User: A tyrosine sits on a helix in the binding site of my target, a PadR family transcriptional regulator from an Omnitrophica bacterium. How does my 67-residue minibinder meet it?

Target: MKFRKELLGGTTGTLILSILSRSPAHGYEIVRAINEESSGLLEWKEATIYPALHRLEKSGYLKGHWQEIPNGRKRRVYSLTSSGKKALNDQSREWEQYSSIVNRVLGVNHV

Starting binder: SSEEDIADFADLLEDALELSPRTARRIAAPFERAGGPNPFRDDGDDPEWAEAMRLMRELRDEDRAAQ

Folding the sequences together gives this model.
């Protein structure tokens, strides 16, 4: 099952920040974490995430550094900045208010 | 959107998606020059974003097929 993109819009950045609030991570670990927590319903792919990660870093919400891996390749490890933590808290609060209103108007009981 | 930003994004794409340097640059430059979508906003109807995502999929498939 795939969600309509109208329902998914605007949440990609917040979900990335949420994953990174737990620990620093590579981009592929972020994709895996979201796919696992959504039971595969969000269906994130690496190609979708890396533009978002790049933009979030340029905006100061993340910082990355290169880590070498055994095969001579490298991976960029991201961690949340203090601005990123504040943005996550603000956006989480906003989502809580919005989703509560939507559920109330729709008559959906959410536990 | 400087040349440094394009190079940084291309490096990320090259390592993360195992793309050739040429293909990574061909993807990264349009994203950086256009400013790209804001991941905190609804960008589902942004035609520039949709085109960039189609280009990314096309070039990645082409690059991997050349291997």
């Amino acid at each position: 099952m795939k969600f309509r993109k109208e329902l998914l819009g605007g949440t990609t950045g917040t979900l990335i920040l949420s994953i990174l609030s737990r620990s620093p991570a590579h981009g592929y670990e972020i994709v895996r974490a979201i796919n696992e927590e959504s039971s595969g319903l969000l269906e994130w792919k690496e190609a979708t995430i890396y533009p978002a990660l790049h933009r979030l870093e340029k905006s100061g919400y993340l910082k990355g550094h290169w880590q070498e891996i055994p095969n001579g390749r490298k991976r960029r490890v991201y961690s949340l900045t203090s601005s990123g933590k504040k943005a996550l808290n603000d956006q989480s609060r906003e989502w809580e208010q919005y989703s509560s209103i939507v559920n109330r108007v729709l008559g959906v009981n959410h536990v | 959107s400087s040349e440094e930003d394009i190079a940084d994004f291309a490096d990320l794409l090259e390592d993360a998606l195992e793309l050739s340097p040429r293909t990574a640059r061909r993807i990264a430059a349009p994203f950086e020059r256009a400013g790209g979508p804001n991941p905190f906003r609804d960008d589902g109807d942004d035609p520039e974003w949709a085109e960039a995502m189609r280009l990314m999929r096309e070039l990645r498939d082409e690059d991997r097929a050349a291997q």

Expert: That is target Y50, and binder F9, L12, A16 and L17, all in helix 1, gather around it. Every structure and effect here is computed rather than measured, with outcomes drawn from comparing predicted interfaces. Each mutant is made from, and judged against, the best design so far, called the template.

User: What happens to binding with A16→V?

Expert: It is predicted to weaken. Binder A16 lies against target Y50, and with valine the binder has no reliable placement. A branched side chain may crowd the ring.

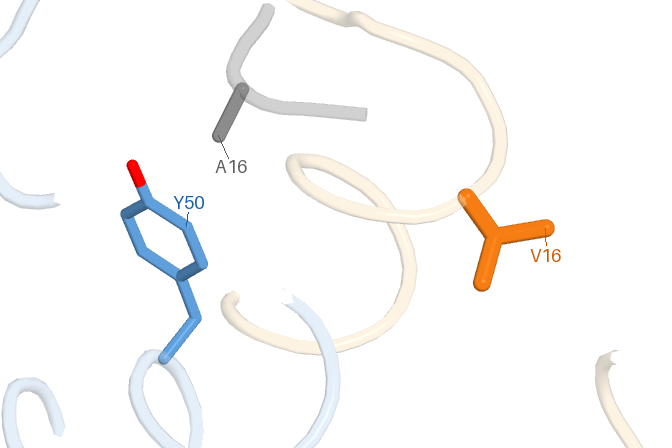
A16→V beside target Y50, with the old side chain gray, the new one orange and target residues blue. Here and below, any dashes link polar atoms that lie close in one sampled model; only those that persist from model to model count as bonds in the text.

User: Does the mutant with E18→G and P39→D bind more tightly or more loosely?

Expert: More loosely, in the prediction. Both are loop residues: E18 forms a salt bridge with target R73, while P39 rests on target A52, R55 and L56 and shares a backbone hydrogen bond with G13. The mutant's pose is uncertain, and neither mutation can be blamed alone.

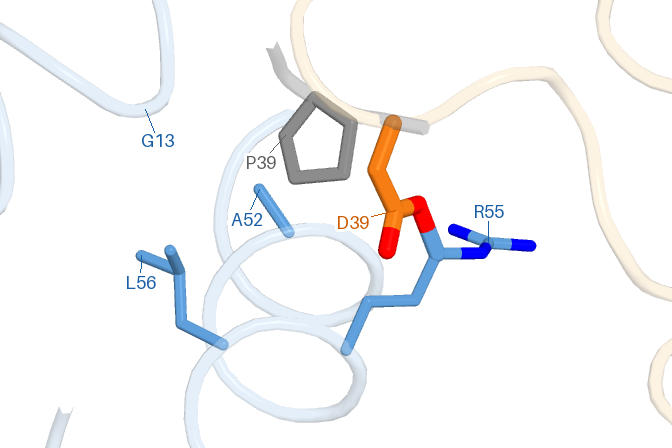
P39→D with target G13, A52, R55 and L56.

User: Does L12→V reduce binding?

Expert: Yes, predicted binding falls. L12 reaches target Y50 and R76. The shorter valine may not span them, though no dependable pose confirms this.

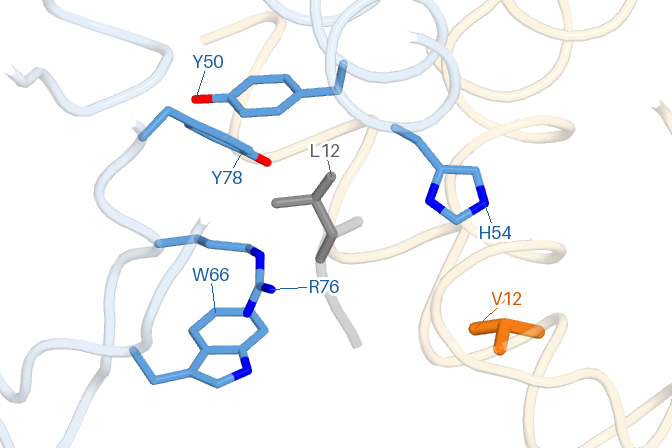
L12→V among target Y50, W66 and R76.

User: What happens if we go with A16→L?

Expert: Modelled binding gets weaker. As with valine, the binder finds no clear placement, which suggests that the space against target Y50 suits little more than a methyl group.

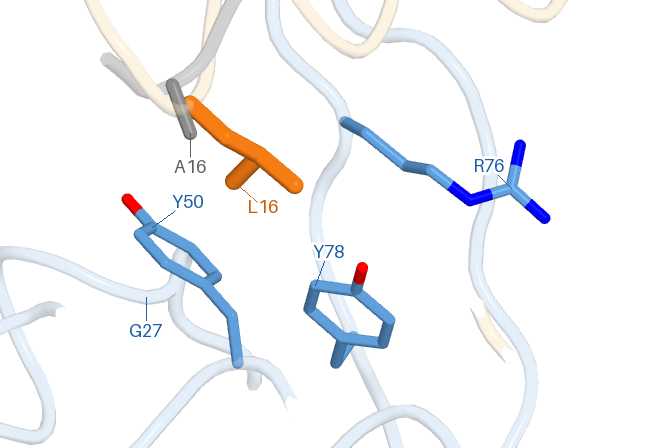
A16→L near target Y50, R76 and Y78.

User: Is the P37→T mutant tighter or looser?

Expert: Looser, as computed. This loop proline only grazes target R55, and the mutant's pose is unresolved, so contacts explain little. Proline's rigidity may help shape the loop.

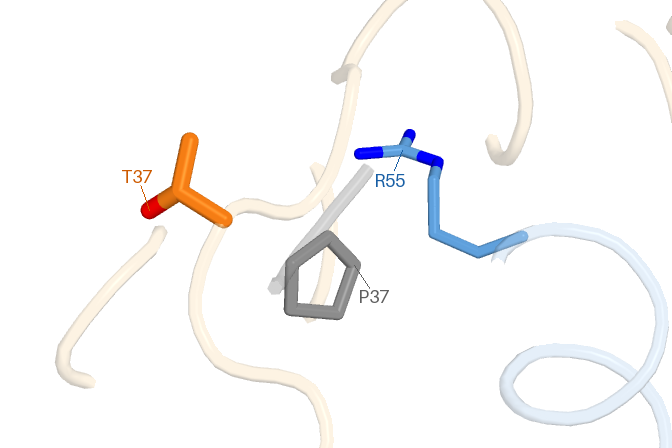
P37→T next to target R55.

User: Do L12→Y and M53→I together reduce binding?

Expert: Yes, they are expected to. L12 fits against target Y50 and R76, while M53 in helix 3 brushes target A47 and T48. Tyrosine may be too bulky, but without a trustworthy pose or separate mutants, that is a guess.

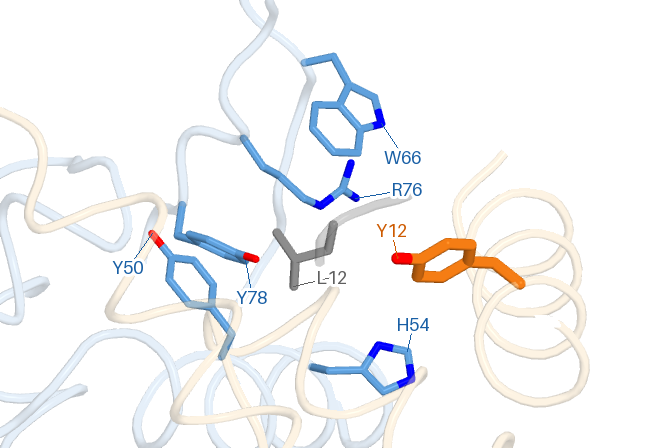
L12→Y among target Y50, W66 and R76.

User: What does E32→K do to binding?

Expert: It weakens it in the prediction. E32, in helix 2, hydrogen-bonds to target H54 and pairs with K58. The mutant has no settled pose, plausibly because lysine turns that attraction to K58 into repulsion.

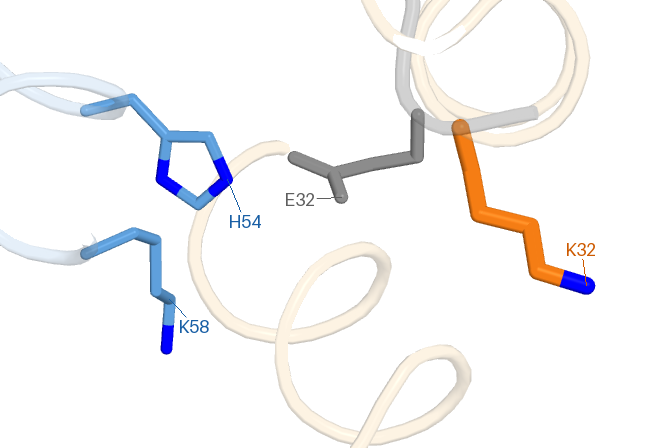
E32→K with target H54 and K58.

User: With F31→Y and F40→W, is binding tighter or looser?

Expert: It is predicted to be looser, so the starting design remains the template. F31 in helix 2 covers target P51, and loop residue F40 nestles among target G13, L17, L56, Y61 and Q91. Either larger side chain might fit poorly, but the mutant cannot be placed with confidence.

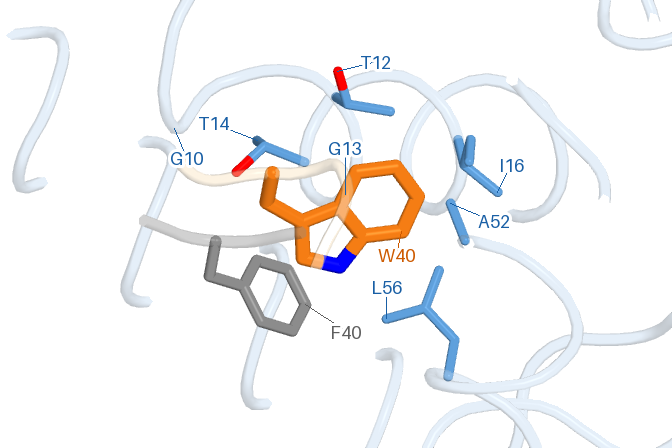
F40→W near target G13, T14, A52 and L56.

User: Does D15→E reduce binding?

Expert: No, predicted binding rises greatly, and this mutant becomes the template. In helix 1, both residues lie against target W66 and K74, while the backbone hydrogen bonds D15 makes to target R73 and R75 are not seen here. Glutamate's extra methylene may fit better along the tryptophan and lysine, though no new contact explains so large a gain.

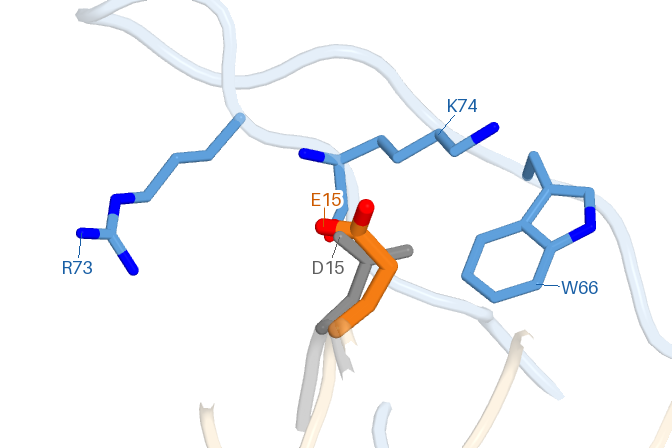
D15→E with target W66, R73 and K74.

User: What happens to binding with R60→Y?

Expert: It improves in the prediction, and Y60 joins E15 in the template. R60, in helix 3, skims target A47, whereas tyrosine makes no lasting contact. Binder L12 gains packing against target W66, so the benefit may be indirect.

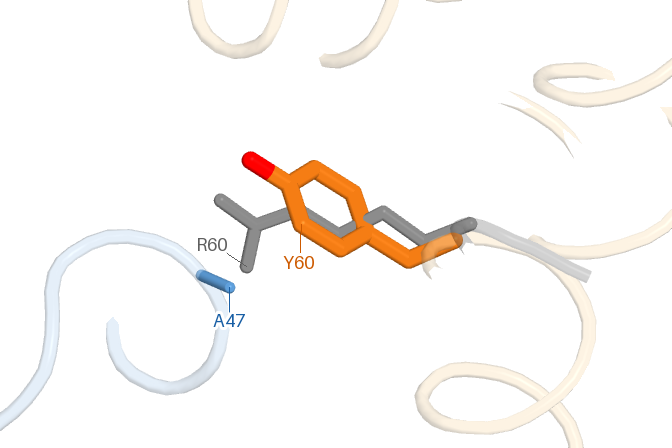
R60→Y near target A47.

User: Does the mutant with L13→M and E15→D hold more tightly or more loosely?

Expert: Far more loosely, as modelled. Position 13 in helix 1 only grazes target Y50 either way. In this comparison E15 lies against target W66 and K74 and hydrogen-bonds to the K74 backbone; aspartate loses all that, keeping just a bond from its own backbone to target R73. The reversion is the likely cause, given the earlier single mutant, though methionine may contribute.

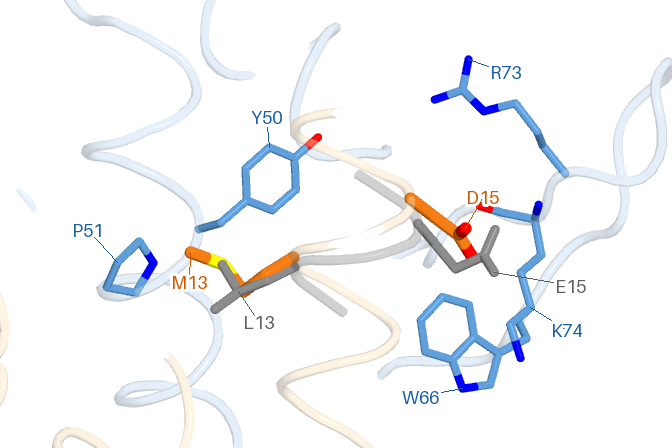
E15→D and L13→M with target Y50, W66, R73 and K74.

User: Do L12→E and F40→V reduce binding?

Expert: Yes, computed binding drops. E12 keeps target Y50 and R76 and hydrogen-bonds to Y78, but leaves W66. V40 picks up target T14 while losing G13, L56 and A87, and binder P39 also leaves target L56. A new salt bridge from binder R41 to target E94 apparently cannot offset the lost packing, to which both mutations contribute.

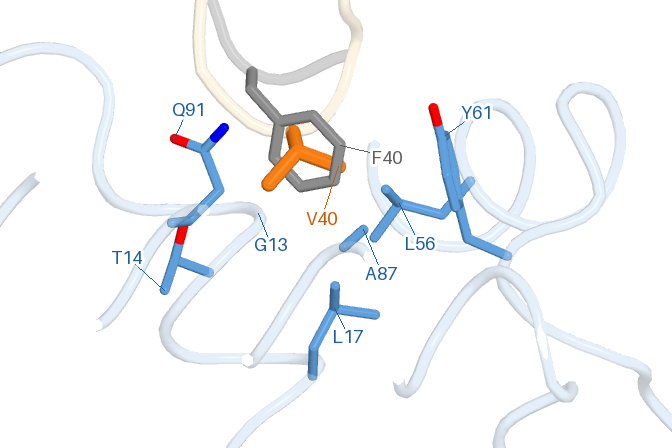
F40→V among target G13, L17, L56 and Y61.

User: What happens if we go with E18→P?

Expert: Predicted binding gets much weaker. Proline gives up both the packing and the salt bridge with target R73. Binder E15 also loses its backbone bond to R73, and binder D5 its packing on target K58. Proline may distort the backbone just after helix 1.

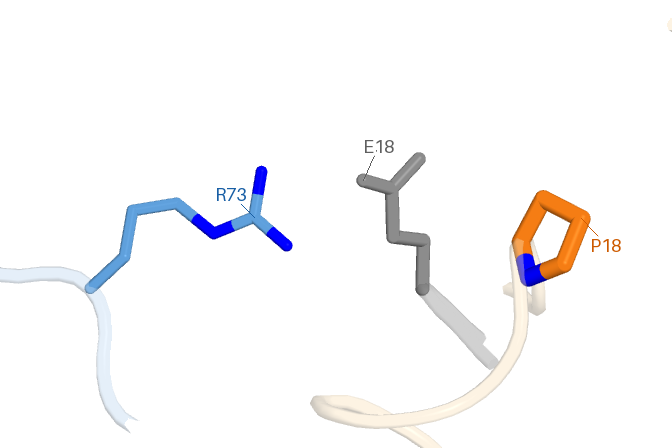
E18→P beside target R73.

User: Are D11→N and L17→R together tighter or looser than the template?

Expert: Far looser, by prediction, with no reliable pose. Binder D11 in helix 1 hardly reaches target W66, whereas binder L17 sits against target E46, A47 and Y50. Putting a charge into that packing is the likelier problem, though the two mutations are not separated.

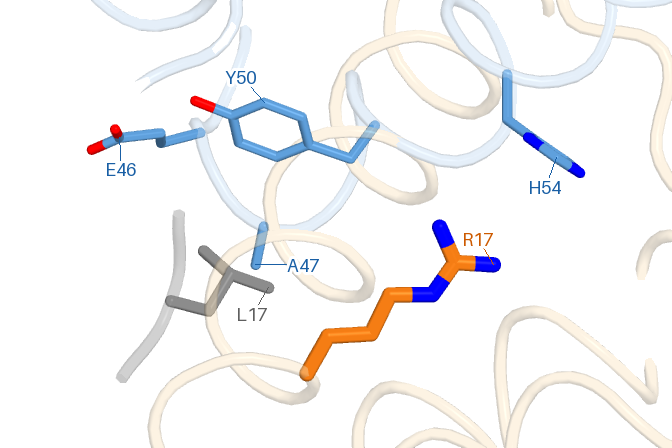
L17→R with target E46, A47 and Y50.

User: Does P39→Q reduce binding?

Expert: Yes, modelled binding falls sharply. In the template, P39 rests on target R55, L56 and Y61. The mutant docks differently, with glutamine just brushing target E46. Proline probably supplies both a compact nonpolar surface and the loop's shape.

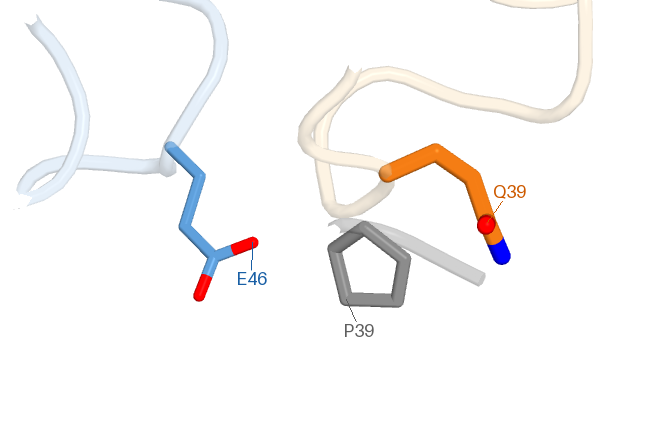
P39→Q near target E46, with the old binder laid onto the new pose.

User: What happens to binding with D5→Y and E18→R?

Expert: It is predicted to improve, making this the template. In helix 1, Y5 loses aspartate's salt bridge to target K58 but still lies against it, and adds packing and a backbone hydrogen bond to target H54. Binder D8 now pairs with K58. R18 stays against target R73, although like charges replace a salt bridge. Meanwhile binder L12 leaves target W66, and binder E32 loses its bonds to H54 and K58. The gains around Y5 may outweigh these costs, but neither mutation is tested alone.

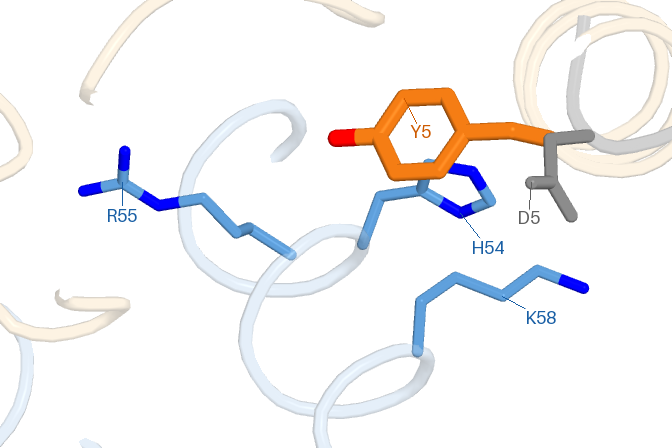
D5→Y with target H54, R55 and K58.

User: Which design is best overall?

Expert: The one carrying D5→Y, D15→E, E18→R and R60→Y. It is predicted to bind far better than the start, with a confidently modelled interface.

Final binder: SSEEYIADFADLLEEALRLSPRTARRIAAPFERAGGPNPFRDDGDDPEWAEAMRLMRELYDEDRAAQ

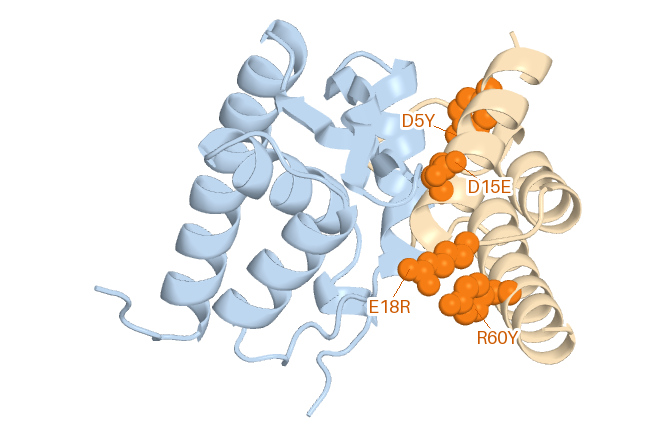
The final complex, with the target pale blue, the binder pale orange and side chains that differ from the start as orange spheres.

User: So what does this target want from a binder?

Expert: The predictions favor nonpolar cover over target Y50 and P51, supplied by binder F9, L12, A16, L17, F31, W49, M53 and M56. Position 16 does best small, and position 12 as leucine. In the loop, they favor a rigid P39 against target R55 and Y61, and phenylalanine at 40 against target L17 and L56.

Around that core, the clearest preference is glutamate over aspartate at 15, along target W66 and K74. Y5 against target H54 and K58 is favored together with R18 against target R73, and Y60 helps without steady contact.

The predictions argue against bulk at 16, proline at 18, lysine at 32 and replacing the prolines at 37 or 39. Less certainly, since the evidence comes from paired mutations, they also discourage charge at 12 or 17 and resizing F40.